# Designing a minibinder for a GNAT family N-acetyltransferase

A tryptophan on a loop is the landmark of this site on a GNAT family N-acetyltransferase, which also offers arginines, acidic residues and a run of prolines. The binder is a 79-residue miniprotein. All structures and rankings here come from computation, not from measurement.

Target sequence: MTTATTTHATPAAGAPGGPRLRGYRAGDLPLLTGSWLPGELLGLPVPGRPPLADPATVPPPASDRPGDELYVLPGTAFVRFTEVDWIHRRARLETGFAPGADAHVRALLDAALGHARGTLGLRRVYGWVTPGRPGAEDVLRAVGLAREARIPHALWLDGRPVGRQIWGMCSDD

Starting binder: SKIYEVLSKDYDGSTLIRKLKDEKGKTYTARIDEKKLELKIKDDDTGKEEVKKITEEILDNIDVGAKDGKRVIDLSALN

In the starting model, binder A66 and R71 rest against that tryptophan, W86. Binder K9 and R71 form salt bridges with target E69, while binder E56 and D60 pair with target R25. Every replacement is made in the binder, starting from the best design so far, called the incumbent.

## Variant 1

Problem: What follows from K to R at position 9, in the first strand, with A to Q at position 66, in a loop?

Solution: Predicted binding is greatly reduced. In the incumbent, K9 pairs with target E69, and A66 lies against target W86 and L120. The variant has no reliable pose. Glutamine may be too bulky for alanine's place, but its effect is not isolated.

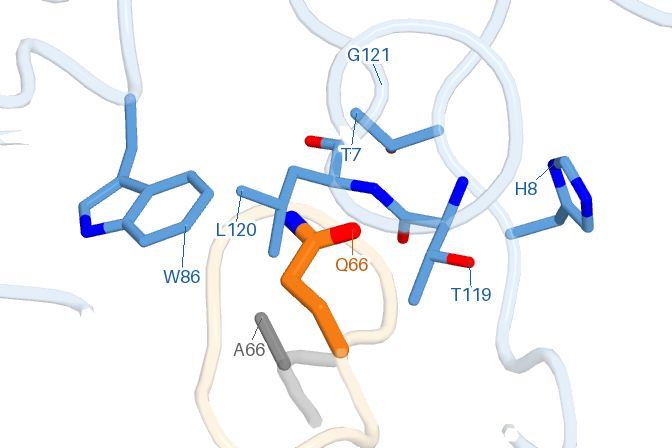
A to Q at position 66, with the old side chain gray, the new one orange and target residues, including W86, T119 and L120, blue. Only one of the repeated predictions is pictured each time, with dashes for its possible hydrogen bonds; some don't hold up in repeat predictions, and the text doesn't count them.

## Variant 2

Problem: How does K to L at position 9 fare alongside L to E at position 59, in the first helix?

Solution: It ranks far lower, with its placement uncertain. Leucine cannot keep lysine's salt bridge to target E69, and glutamate may pack less well than L59 against target R25. Either could be responsible.

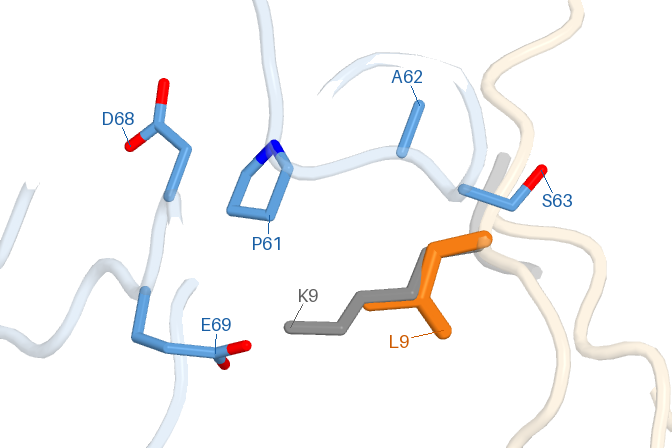
K to L at position 9, overlaid on the incumbent's pose near target D68 and E69.

## Variant 3

Problem: What is the effect of K to S at position 9 with V to Q at position 64, in a loop?

Solution: The predicted effect is negative, and no dependable pose emerges. Serine has no charge to offer target E69, while glutamine puts a polar group where valine meets target R22 and Y71. Both plausibly contribute.

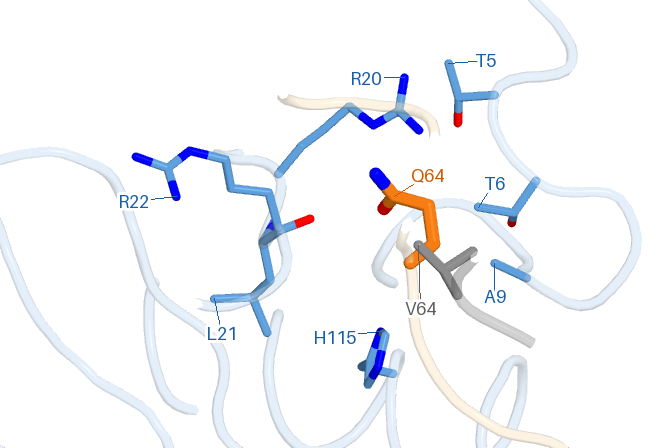
V to Q at position 64, with target R20, L21, R22 and H115.

## Variant 4

Problem: Where does K to R at position 9 rank when combined with V to L at position 64?

Solution: It ranks higher, and both replacements enter the incumbent. R9 keeps the salt bridge to target E69 and adds a backbone hydrogen bond with target S63. L64 packs against target H115 as well as R22 and Y71. Longer side chains may offset the loss of the backbone hydrogen bonds from position 64 and from A66 to target T119, though the credit cannot be divided.

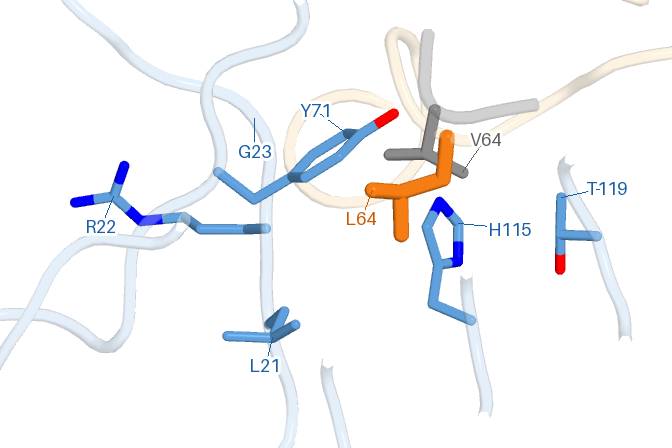
V to L at position 64, with target R22, Y71 and H115.

## Variant 5

Problem: What happens with R to V at position 9 and R to H at position 71, in the sixth strand?

Solution: The modelled interface deteriorates sharply, leaving no trustworthy pose. Both arginines pair with target E69 in the incumbent. Valine and a mostly neutral histidine probably leave that carboxylate without a charged partner.

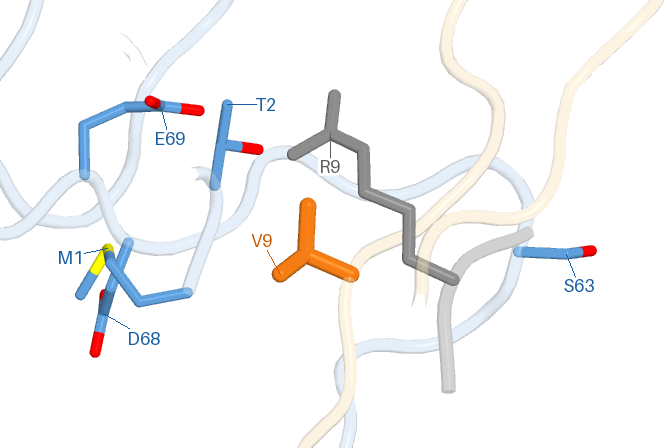
R to V at position 9, with target S63, D68 and E69.

## Variant 6

Problem: How does the design respond to L to G at position 64 plus R to M at position 71?

Solution: Predicted binding is strongly reduced, and the binder cannot be placed reliably. Glycine removes the side chain lying against target R22, Y71 and H115. Methionine might still cover target W86, but cannot form a salt bridge with target E69.

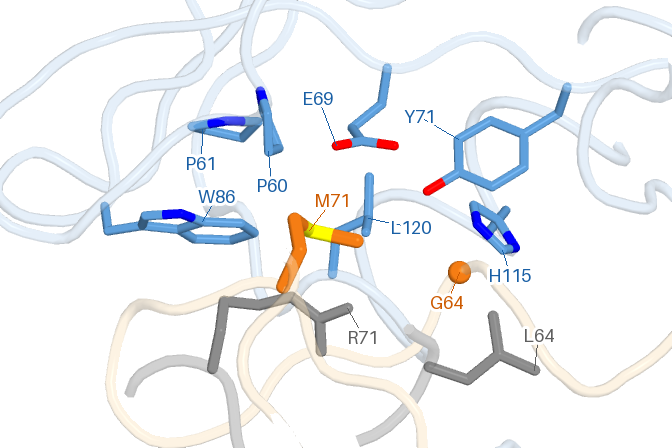
L to G at position 64 and R to M at position 71, with target E69, Y71, W86 and H115.

## Variant 7

Problem: What does Y to S at position 11, in the first strand, do alone?

Solution: The predicted effect is strongly negative. Binder Y11 rests against target Y24 and P61, ring-bearing neighbours that suit an aromatic side chain. Serine is probably too short to reach the target, and the pose becomes uncertain.

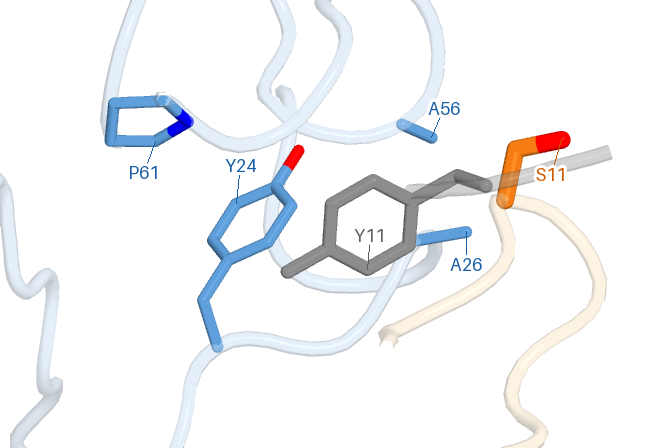
Y to S at position 11, with target Y24, A26, A56 and P61.

## Variant 8

Problem: What comes of E to S at position 34 with D to Y at position 63, both in loops?

Solution: This variant ranks far lower and lacks a convincing pose. Binder E34 lies along target R25 and forms a salt bridge with it, whereas D63 only grazes target G23, Y24 and Y71. The cost could come from the lost charges, tyrosine's bulk or both.

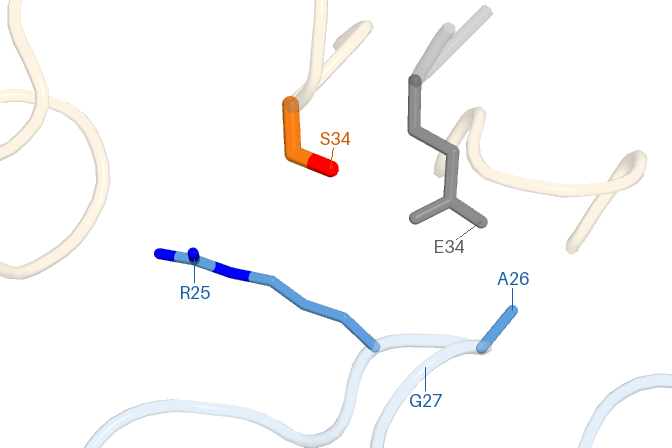
E to S at position 34, with target R25, A26 and G27.

## Variant 9

Problem: How does R to V at position 9 fare with L to V at position 64?

Solution: The modelled interface deteriorates severely, with no settled placement. Valine at 64 is compatible with the starting pose, so suspicion falls mainly on position 9, where valine cannot pair with target E69.

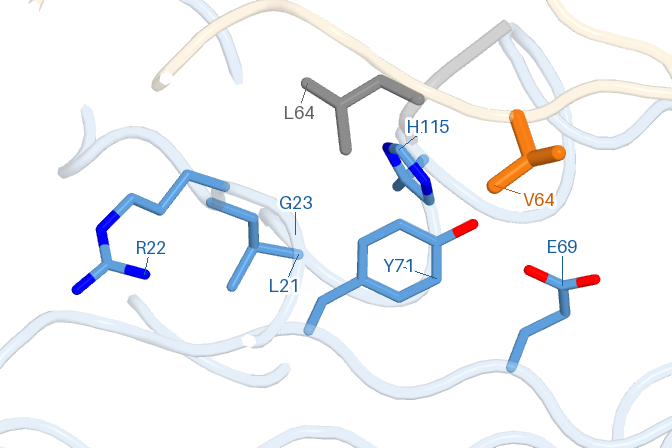
L to V at position 64, with target R22, Y71 and H115.

## Variant 10

Problem: What follows from L to R at position 59 and L to A at position 64?

Solution: Predicted binding is much reduced. Without a credible pose, the old contacts are the only guide: arginine may repel target R25, and alanine offers little surface to target R22, Y71 and H115.

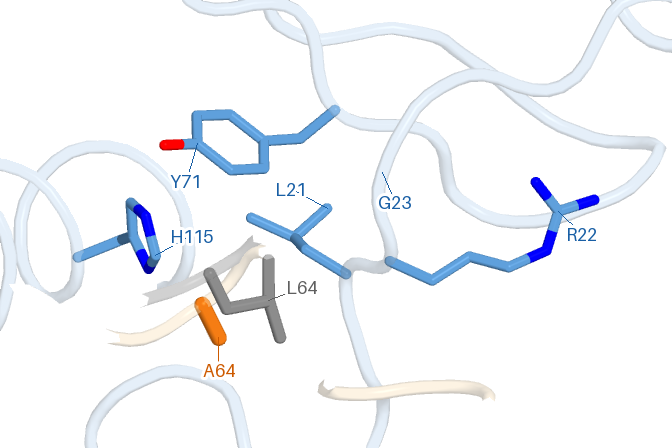
L to A at position 64, with target R22, G23, Y71 and H115.

## Variant 11

Problem: Where does L to Q at position 59 rank by itself?

Solution: It ranks lower. Glutamine still lies against target R25 and even adds a hydrogen bond to it, but binder R71 loses its packing against target W86. An exposed hydrogen bond competes with water and may be worth less than leucine's nonpolar contact.

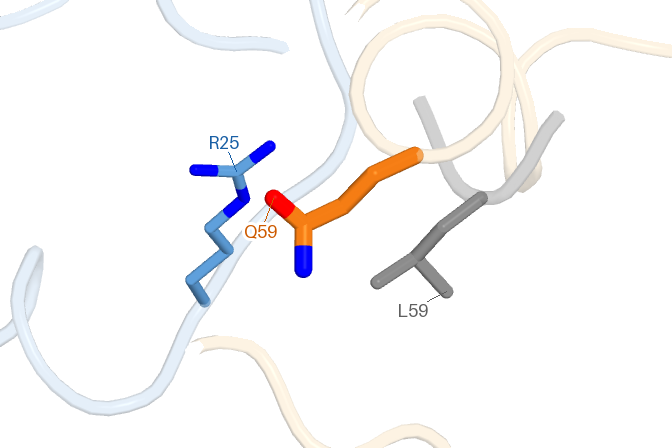
L to Q at position 59, beside target R25.

## Variant 12

Problem: What happens with Y to R at position 11 and I to T at position 58, in the first helix?

Solution: The modelled interface improves, and both replacements are carried forward. The binder shifts, trading tyrosine's contacts with target Y24 and P61 for R11's salt bridge to target D54 and packing against A26 and A56. Binder R9 now meets target P60 and the V58 backbone, leaving S63, and binder D10 bonds backbone to backbone with target A56. Binder R71 loses packing against target E69 and W86.

Unlike serine, arginine has the reach and charge to find new partners, which may explain the gain. Position 58 makes no consistent contact before or after, but an indirect contribution remains possible.

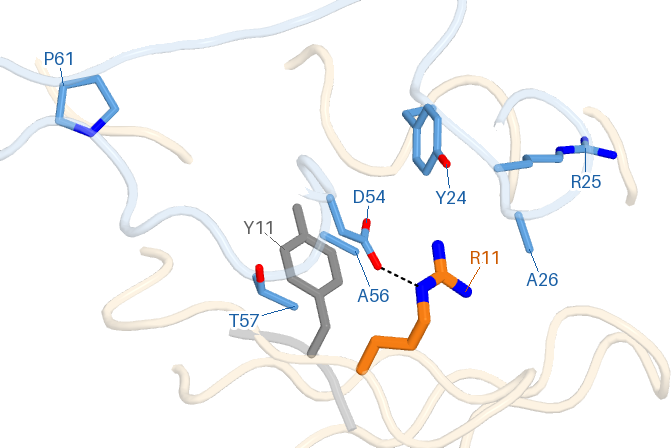
Y to R at position 11, with target Y24, A26, D54, A56 and P61.

## Variant 13

Problem: What is the effect of R to K at position 71?

Solution: The predicted effect is positive, making this the incumbent. Lysine keeps arginine's salt bridge to target E69, hydrogen bond to target Y71 and contact with target P60. It adds packing against target P61, E69 and W86, perhaps because its smaller charged tip fits the shifted pose more closely.

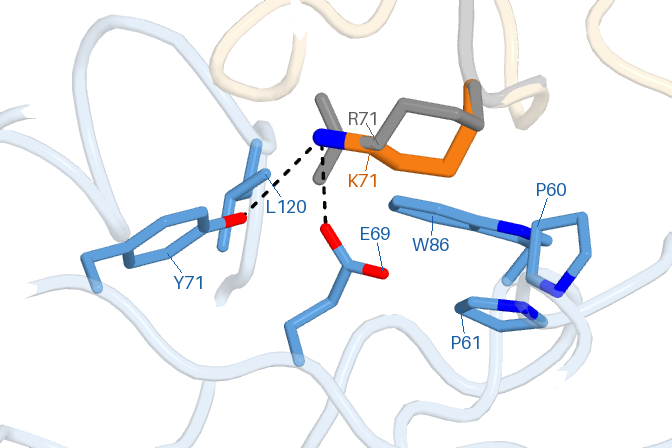
R to K at position 71, with target P60, P61, E69, Y71 and W86.

## Variant 14

Problem: On this incumbent, what comes of R to V at position 9 with L to V at position 64?

Solution: The pair again ranks far lower, with the pose unresolved. R9 now hydrogen-bonds to the target backbone at V58, P59 and D68 while pairing with E69, which valine's side chain cannot do. Shortening L64 may also loosen contact with target H115.

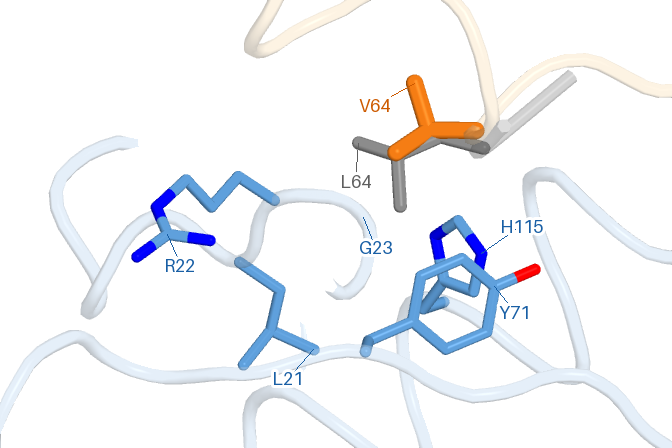
L to V at position 64, with target L21, R22, Y71 and H115.

## Variant 15

Problem: How does the design respond to R to D at position 9?

Solution: Predicted binding is drastically reduced, and no reliable pose remains. Aspartate would bring a negative charge near target E69 and cannot donate arginine's side-chain hydrogen bonds. A replacement at this position alone is enough to disrupt the modelled complex.

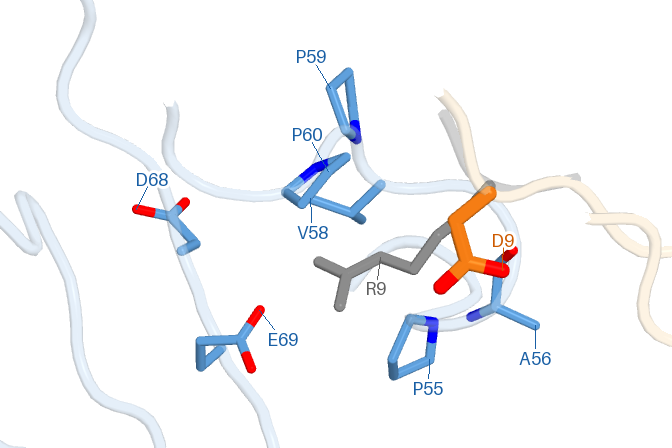
R to D at position 9, overlaid on the incumbent's pose near target V58, P59, P60, D68 and E69.

## What the target wants

The best design is variant 13, which has a confidently predicted interface and ranks far higher than the start. It carries K to R at position 9, Y to R at position 11, I to T at position 58, V to L at position 64 and R to K at position 71.

Final binder: SKIYEVLSRDRDGSTLIRKLKDEKGKTYTARIDEKKLELKIKDDDTGKEEVKKITEETLDNIDLGAKDGKKVIDLSALN

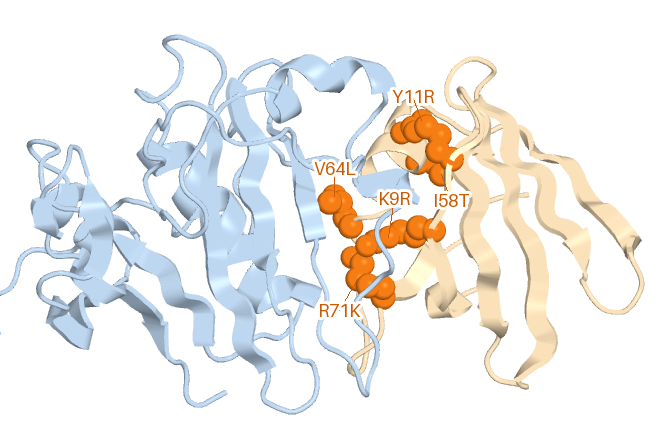
The final complex, with the target pale blue, the binder pale orange and side chains that differ from the start as orange spheres.

The predictions favor long, positive side chains facing the target's acids: arginine at binder position 9 and lysine at 71 around target E69, and arginine at 11 toward target D54. Around target R25, they favor leucine at binder position 59, accompanied by acidic E34, E56 and D60, although the last two are untested.

Nonpolar contacts complete the favored interface, with binder L64 against target R22, Y71 and H115, and small A66 against target W86 and L120. The preferences at 34, 64 and 66, and for arginine at 11, rest on paired replacements and are less certain.

The predictions argue against removing or reversing the positive charges near target E69, shrinking binder positions 11 or 64, making 59 polar and, more tentatively, enlarging 66.